Scientist: The target is 7,8-dihydroneopterin aldolase from Halanaerobium: MKNSIALNEMIFYAYHGVRECEKEQGQRFILNFKAEVDFEAAAVNDDLNKTVSYSEVYKVIRKIVEGNKYDLLESLAYKIICDLFTEFSLLDEIEIEVKKPMVPIPGILSSASVKMSRRRTEVEQNA

The starting design is a 69-residue minibinder: GSLTKEERKEAERLLRFYVDKAFKEAALFGMTLEEYVANAAYFVSEAYEEGKYADEVIELGLKLLKERQ

Predicted structure:
Amino acid sequence: MKNSIALNEMIFYAYHGVRECEKEQGQRFILNFKAEVDFEAAAVNDDLNKTVSYSEVYKVIRKIVEGNKYDLLESLAYKIICDLFTEFSLLDEIEIEVKKPMVPIPGILSSASVKMSRRRTEVEQNA
Amino acid sequence: GSLTKEERKEAERLLRFYVDKAFKEAALFGMTLEEYVANAAYFVSEAYEEGKYADEVIELGLKLLKERQ
């Protein structure tokens, strides 16, 4: 991924997870987004219409995270990627990481996470 | 009932980790230290008979937080 935009350490409250405690109480999720964008023209000409708006990407991600209840973080990540490709034609490759900062396992760890990356062509071929 | 002695020792280790983490992270999550620790303790309790002893684990977590302060 050569030219990229990113939204780092986004924090949302949501109800994803397989355990009943996660589905009922909810928890904080930490998301990282990175995407390949060909923004050469925007950079050369200072043209906001030739790149992707961070705030618009954030709004889409927030709507998906807060508006759904998935068992699997893989499913959440996949939905985010698919919807972002639909909403933002300038995105060529998207990477999403979804982290759980509180993990209900008998071990000491900072988080558990799923990271998913797709090129636009990979998603469109499988649709 | 209650946690076994071994389960309580294990839960205490996990809760001390989360108490330390609360000082780094609670404000970022818009939570008080107490809210953070109670939330974490609830998830820790799920490792023990599907949360049957949640009140005991939460009380332990809040006690450890108070000792740390």
């Amino acid at each position: 991924m050569k030219n990229s935009i990113a939204l780092n350490e986004m924090i949302f409250y949501a109800y994803h997870g397989v355990r009943e405690c996660e589905k009922e109480q909810g928890q904080r999720f930490i998301l990282n987004f990175k995407a390949e964008v060909d923004f050469e023209a925007a950079a050369v000409n200072d043209d906001l219409n030739k790149t992707v708006s961070y705030s618009e990407v954030y709004k889409v991600i927030r709507k998906i995270v807060e508006g759904n209840k998935y068992d699997l973080l893989e499913s959440l990540a996949y939905k985010i990627i698919c919807d972002l490709f639909t909403e933002f034609s300038l995105l060529d490759e998207i990477e999403i990481e979804v982290k759980k900062p509180m993990v209900p396992i008998p071990g000491i760890l900072s988080s558990a996470s799923v990271k998913m990356s797709r090129r636009r062509t990979e998603v469109e071929q499988n649709a | 009932g209650s946690l076994t002695k071994e389960e309580r020792k294990e839960a205490e280790r996990l809760l001390r980790f989360y108490v330390d983490k609360a000082f780094k992270e609670a404000a970022l999550f818009g939570m008080t230290l107490e809210e953070y620790v109670a939330n974490a303790a609830y998830f820790v309790s799920e490792a023990y008979e599907e949360g049957k002893y949640a009140d005991e684990v939460i009380e332990l977590g809040l006690k450890l937080l108070k000792e740390r302060q």

How does it sit?

Colleague: All structures and binding outcomes here are computed rather than measured, and may be mistaken. On the binder's first helix, Leu14 and Phe17 lie against the target loop from Pro106 to Leu109, while Tyr18 and Lys21 hydrogen-bond to nearby target backbone. Binder Phe29 rests on the target's strands. On the second helix, Tyr36, Asn39, Ala40 and Phe43 surround target Met102, and Tyr42 and Glu46 reach target Cys21.

Scientist: The first round is Phe17→Leu, replacing a ring that touches target Ile108 and Leu109. Would you keep it or drop it?

Colleague: Drop it; predicted binding suffers. The variant has no reliable placement on the target. Leucine may cover those greasy side chains less well than a ring.

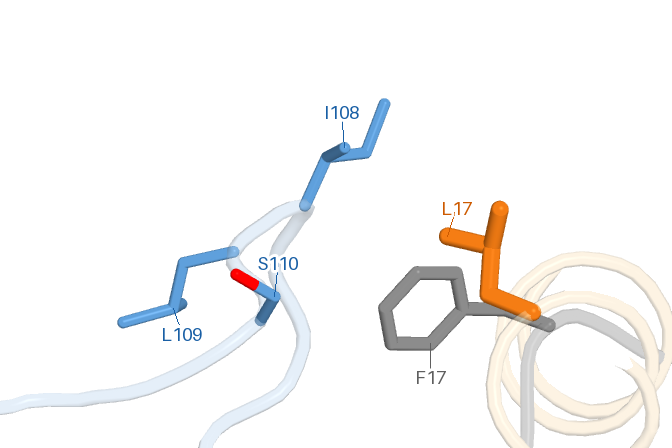
Phe17→Leu beside target Ile108 and Leu109, with the old side chain gray, the new one orange and target residues blue. Only one of the repeated predictions is pictured each time, with dashes for its possible hydrogen bonds; some don't hold up in repeat predictions, and the text doesn't count them.

Scientist: Binder Asn39 hydrogen-bonds to target Gln25 and touches Met102. Does Asn39→Gln bind more tightly or more loosely?

Colleague: More tightly, by prediction, so it becomes the current lead. Glutamine stays against target Met102 and bonds to the backbone of Gly26 instead of to Gln25. Its extra carbon probably brings that backbone within reach.

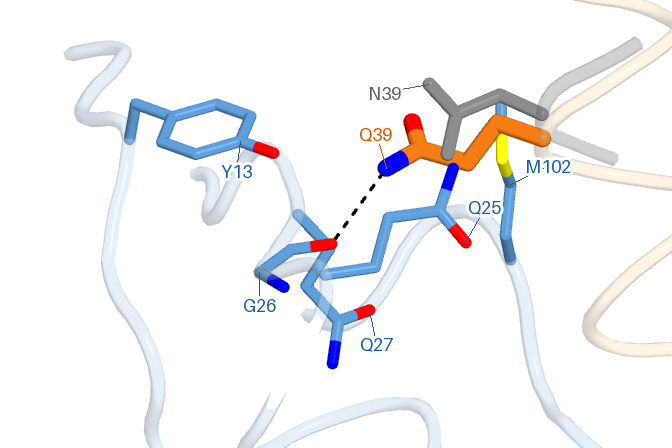
Asn39→Gln with target Gln25, Gly26 and Met102.

Scientist: Binder Lys21 bonds to the backbone of target Pro101 and Ser110, and binder Phe43 touches target Cys21, Glu22, Gln27, Met102 and Pro104. Tell me what Lys21→Leu/Phe43→Tyr does to affinity.

Colleague: It lowers predicted affinity sharply, leaving no trustworthy bound structure. Leucine's side chain cannot make lysine's hydrogen bonds, but this round alone cannot separate the changes.

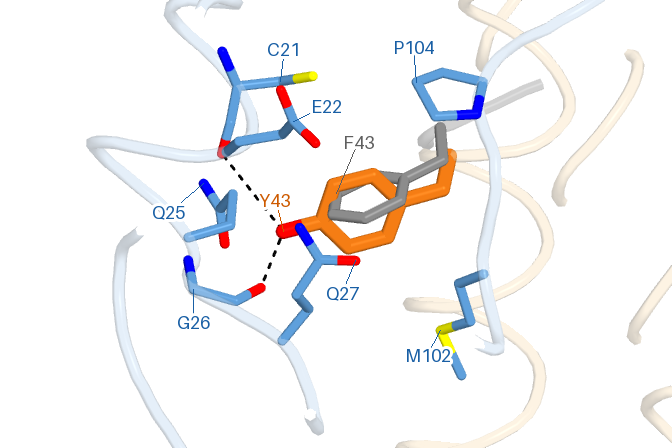
Phe43→Tyr among target Cys21, Glu22, Gln27, Met102 and Pro104.

Scientist: Leu28, on the binder's first helix, touches target Ile11. True or false: Leu28→Lys would cost some binding.

Colleague: False; predicted binding holds about level, and the current lead stays. Lysine still touches target Ile11 and adds a salt bridge to Glu9. The cost of drawing those charges away from water may offset their attraction.

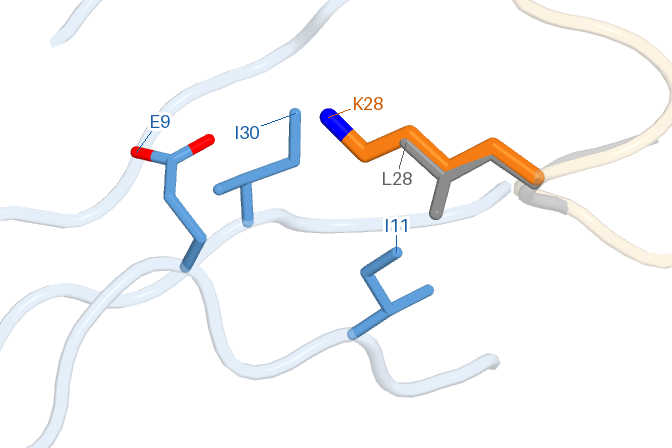
Leu28→Lys near target Glu9 and Ile11.

Scientist: Now take Phe43→Tyr alone, at the ring lying between target Cys21 and Met102. Keep or drop?

Colleague: Either way; modelled binding hardly shifts, so the current lead retains phenylalanine. Tyrosine gains a hydrogen bond to the backbone of target Gly26 and contact with Gln25, but leaves Pro104, apparently an even trade. That points to Lys21→Leu as the trouble in the earlier pair.

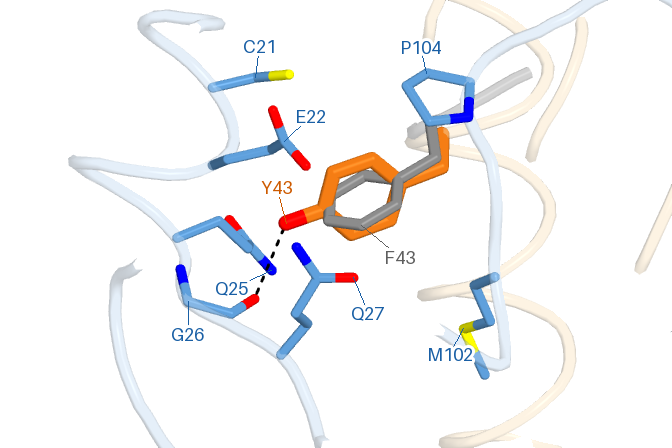
Phe43→Tyr with target Gln25, Gly26, Met102 and Pro104.

Scientist: Binder Leu14 touches target Pro106, Gly107 and Ile108, and binder Tyr42 touches target Cys21 and Gln25. Is Leu14→Val/Tyr42→Phe tighter or looser than the current lead?

Colleague: Far tighter in the prediction, and both changes carry forward. Valine keeps target Pro106 and Gly107, phenylalanine keeps tyrosine's partners, and binder Glu10 now meets target Pro106. Meanwhile binder Gln39 loses its hydrogen bond, and Phe43 leaves target Glu22 and Pro104. The contacts don't explain so large a gain, and neither change can be credited alone.

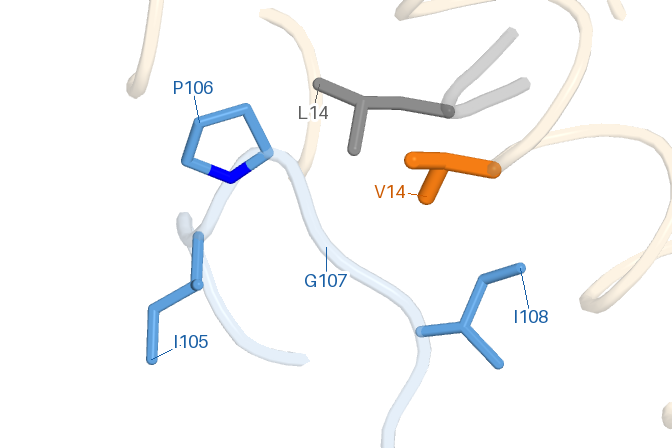
Leu14→Val beside target Pro106, Gly107 and Ile108.

Scientist: Met31, in the loop after the binder's first helix, leans on target Arg28. What does Met31→Lys do to affinity?

Colleague: It greatly lowers the computed affinity, and the binder's placement becomes uncertain. A positive charge beside arginine's would plausibly be repelled.

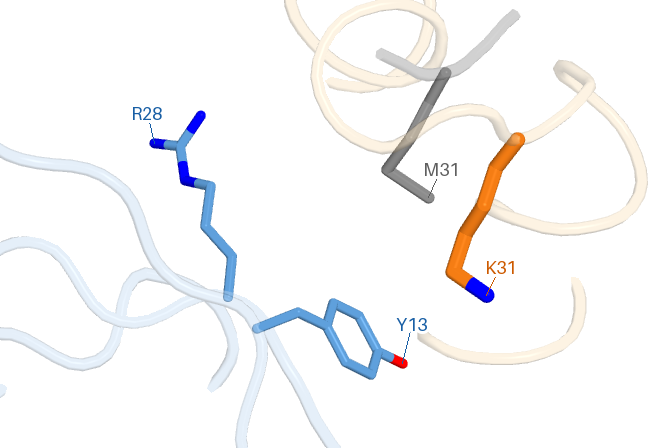
Met31→Lys near target Tyr13 and Arg28.

Scientist: Binder Phe17 covers target Ile108 and Leu109, and binder Phe43 now touches target Gln27 and Met102. True or false: Phe17→Val/Phe43→Asp would cost binding.

Colleague: True, the predicted loss is large, with no dependable structure to inspect. Removing both rings probably sacrifices hydrophobic packing, and aspartate may be costly to bury, but their shares are unknown.

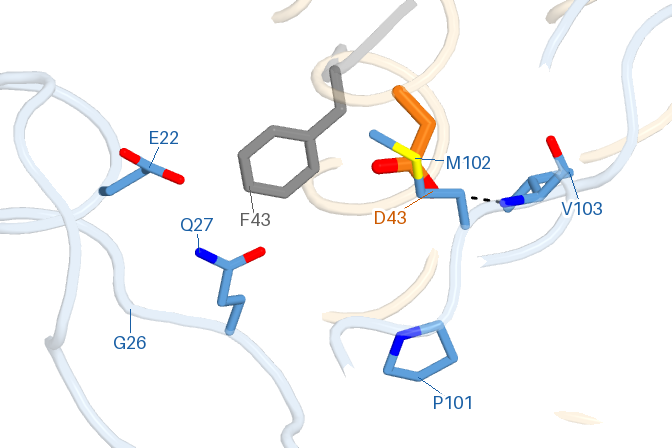
Phe43→Asp among target Glu22, Gln27 and Met102.

Scientist: Would you keep or drop Phe43→Leu, at that same spot against target Gln27 and Met102?

Colleague: Drop it; binding is expected to weaken. Leucine retains only target Met102, and binder Met31 slips off target Arg28. Leucine is hydrophobic too, so its shape may be the problem.

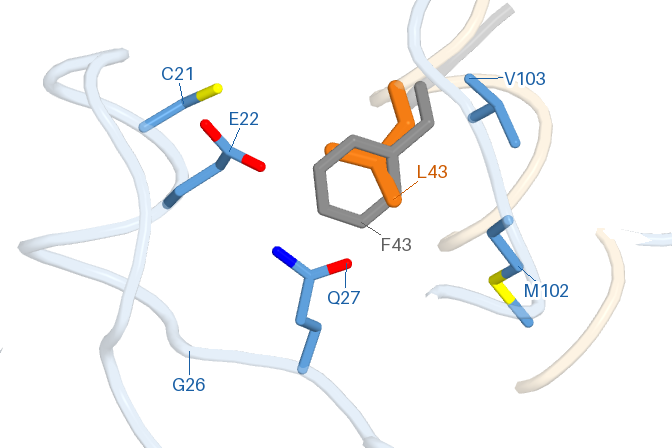
Phe43→Leu with target Gln27 and Met102.

Scientist: Glu10, on the binder's first helix, touches target Pro106, and binder Tyr36 flanks target Met102. Does Glu10→Ile/Tyr36→Ser hold more tightly or more loosely?

Colleague: Far more loosely, as modelled, and no clear binding arrangement emerges. Little serine could leave target Met102 partly uncovered, though the glutamate's replacement may matter too.

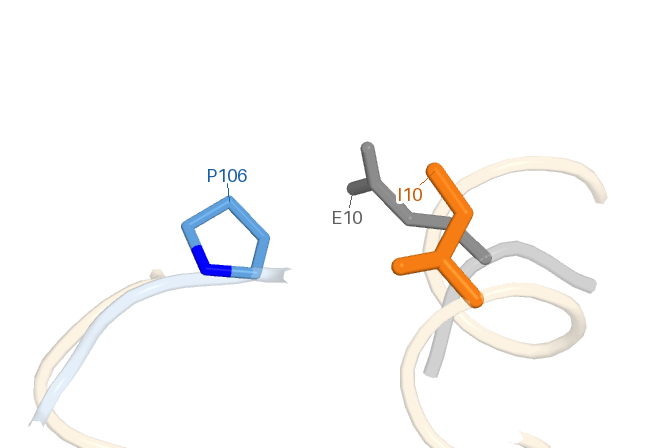
Glu10→Ile beside target Pro106.

Scientist: Binder Phe42 lies on target Cys21 and Gln25. Tell me what Phe42→Gln does to affinity.

Colleague: It lowers predicted affinity. Glutamine only grazes target Gln25. Elsewhere, binder Gln39, Phe43 and Glu46 pick up contacts with target Gly26, Glu22 and Arg19 respectively, yet these seem not to replace a broad ring against the target's helix.

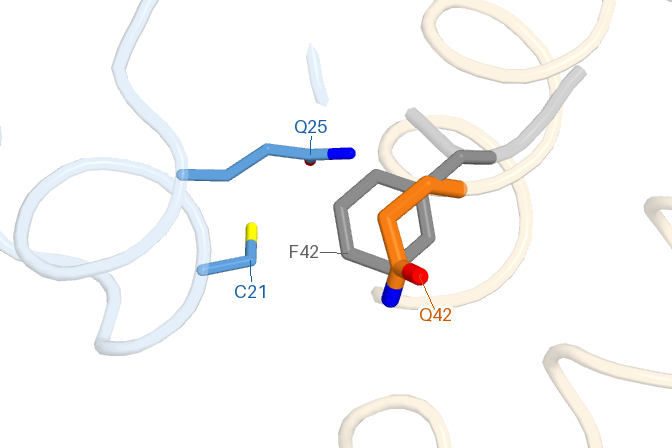
Phe42→Gln beside target Cys21 and Gln25.

Scientist: True or false: Phe43→Lys, replacing the ring on target Gln27 and Met102, would cost binding.

Colleague: True, a great deal is predicted to be lost. Lysine keeps both partners, reaches target Pro104 and bonds to the Gly26 backbone, while binder Glu46 loses a salt bridge to target Arg19. Partly burying a charge probably costs more than the added contacts return.

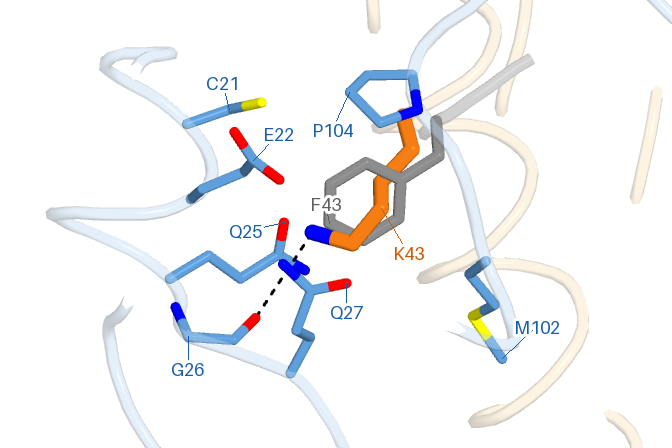
Phe43→Lys among target Gly26, Gln27, Met102 and Pro104.

Scientist: Ala47, on the binder's second helix, sits against target Ile105 and Pro106. Keep Ala47→Tyr or drop it?

Colleague: Drop it; computed binding suffers badly. Tyrosine touches target Pro106 but not Ile105, and despite some gains elsewhere, binder Met31 and Glu46 lose their contact with target Arg28 and salt bridge to Arg19. The ring may be too bulky, shifting the binder.

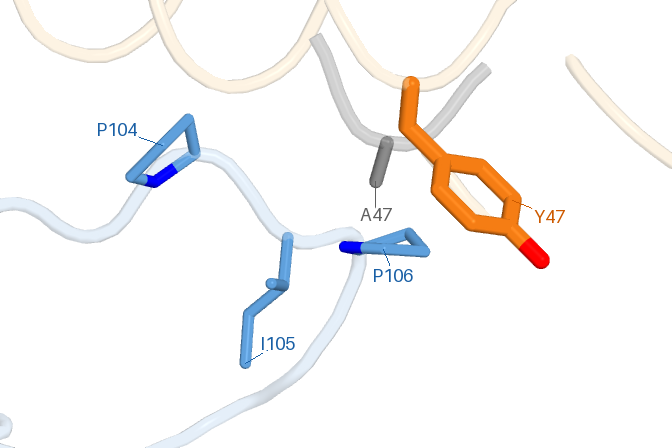
Ala47→Tyr beside target Pro104, Ile105 and Pro106.

Scientist: Phe17→Tyr/Lys21→Leu alters the ring on target Ile108 and Leu109 and the lysine bonded to target Pro101 and Ser110. Tighter or looser?

Colleague: Much looser, by prediction, with no settled position on the target. Losing lysine's backbone bonds is again a likely cause, though tyrosine's hydroxyl could also be unwelcome on a greasy patch.

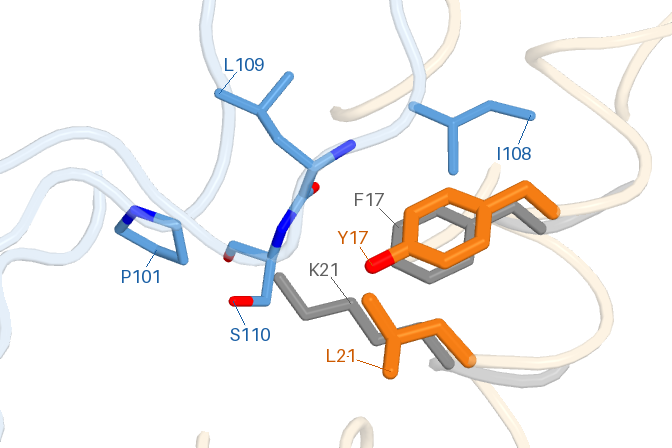
Phe17→Tyr/Lys21→Leu with target Pro101, Ile108, Leu109 and Ser110.

Scientist: Binder Val14 touches target Pro106 and Gly107, and binder Lys21 holds the same loop's backbone. What does Val14→Leu/Lys21→Gln do to affinity?

Colleague: Expected affinity falls steeply, and the new contacts can't be read reliably. Glutamine can donate hydrogen bonds but lacks lysine's reach and charge. Restoring leucine also undoes part of a favorable pair, so either change could be responsible.

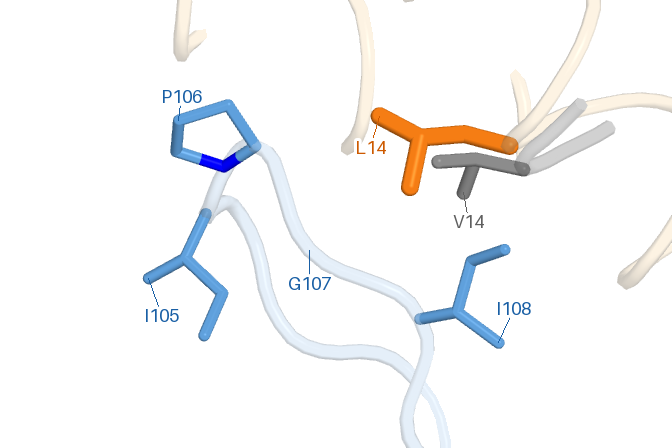
Val14→Leu near target Pro106, Gly107 and Ile108.

Scientist: Binder Ala40 rests its methyl group on target Met102. True or false: Ala40→Gly would cost binding.

Colleague: True, and the modelled loss is large. Glycine scarcely reaches target Met102, and binder Met31 leaves target Arg28, although binder Arg13 and Phe43 gain contacts. Removing the methyl probably opens a gap, and glycine may also loosen the helix.

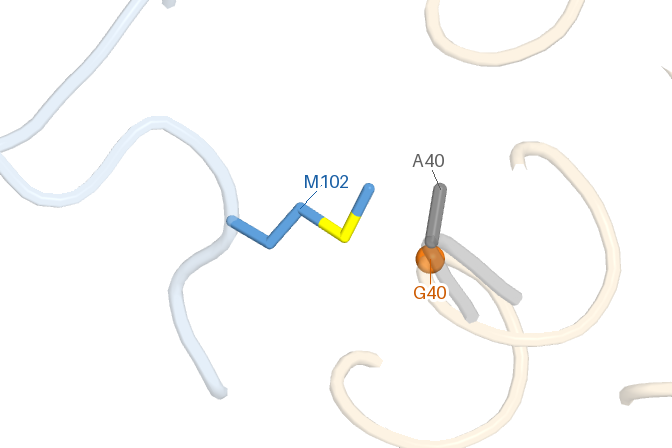
Ala40→Gly beside target Met102.

Scientist: Would you keep or drop Phe43→Ile, again replacing the ring against target Gln27 and Met102?

Colleague: Keep it; predicted binding improves, making this the current lead. Isoleucine gives up target Gln27 but nestles against Met102, Val103 and Pro104. It branches closer to the backbone than leucine does, which may fit this loop better.

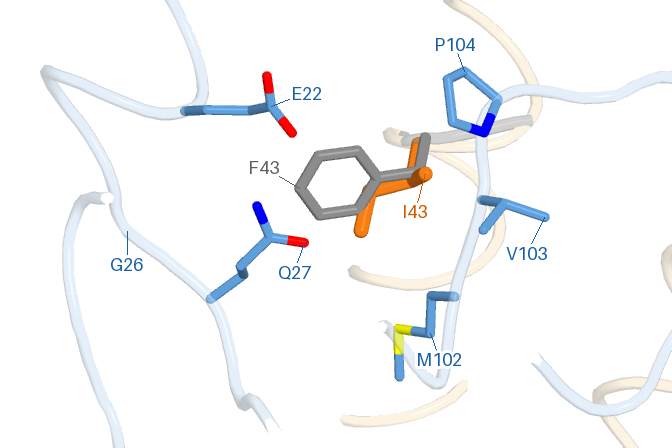
Phe43→Ile with target Gln27, Met102, Val103 and Pro104.

Scientist: Binder Phe29 touches target Ile11, Arg28, Ile30 and Pro101, and its backbone bonds to Arg28. Binder Lys21 still holds target Pro101 and Ser110. Does Lys21→Leu/Phe29→Tyr bind more tightly or more loosely?

Colleague: Far more loosely in the prediction, without a convincing bound arrangement. That matches every other variant lacking the lysine, though tyrosine may contribute.

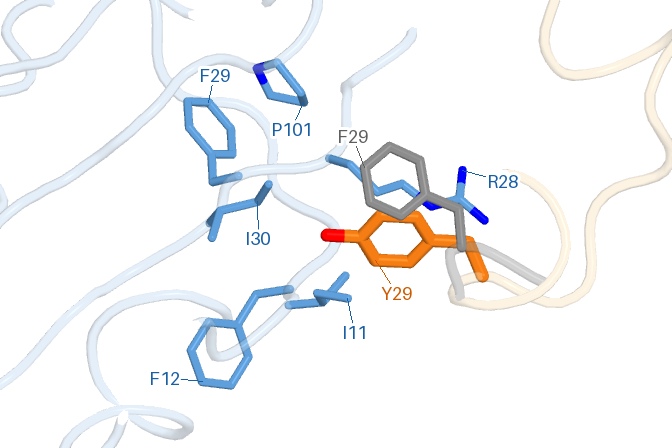
Phe29→Tyr, laid onto the earlier design's pose, near target Ile11, Arg28, Ile30 and Pro101.

Scientist: Phe29→Tyr/Glu49→Asp pairs that ring on the target's strands with a binder loop residue that has no lasting target contact. Tell me what it does to affinity.

Colleague: It lowers computed affinity, so the current lead stands. Tyrosine keeps phenylalanine's contacts, aspartate finds no steady partner, and binder Tyr48 gains target Pro106. The contacts don't explain the loss. A hydroxyl may suit this largely nonpolar patch poorly, but neither change is isolated.

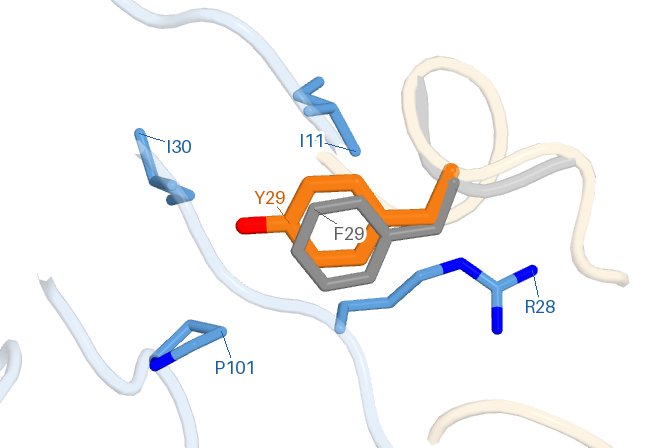
Phe29→Tyr among target Ile11, Arg28, Ile30 and Pro101.

Scientist: Which design is best overall?

Colleague: The one carrying Leu14→Val/Asn39→Gln/Tyr42→Phe/Phe43→Ile. It is predicted to bind far better than the start, with a confidently modelled interface. Its sequence is: GSLTKEERKEAERVLRFYVDKAFKEAALFGMTLEEYVAQAAFIVSEAYEEGKYADEVIELGLKLLKERQ

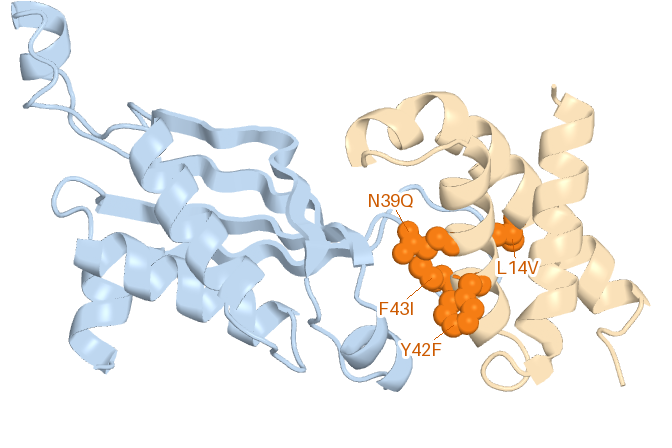
The whole final complex, with the target pale blue, the binder pale orange and side chains that differ from the start as orange spheres.

Scientist: What does this target want from a binder?

Colleague: The predictions favor close, mostly hydrophobic packing along the target loop from Pro101 to Ser110. Binder Tyr18, Tyr36, Gln39, Ala40 and Ile43 enclose target Met102, with isoleucine preferred at 43 over a ring or leucine. Compact Val14 and Ala47 sit against target Pro106, while Tyr18 and Lys21 hydrogen-bond to the target's backbone. Phenylalanines suit binder positions 17, 29 and 42, covering the target's loop, strands and helix respectively. Uncharged Met31 and acidic Glu46 meet target Arg28 and Arg19.

They argue against charge at binder position 43, positive charge at 31, glycine at 40, a bulky ring at 47, and losing the rings at 17 or 42. Replacing binder Lys21, Phe29 or Tyr36 also looks risky, though that evidence comes from paired changes. Here an added hydrogen bond or salt bridge does not guarantee stronger predicted binding; the side chain's shape and polarity also need to suit its surroundings.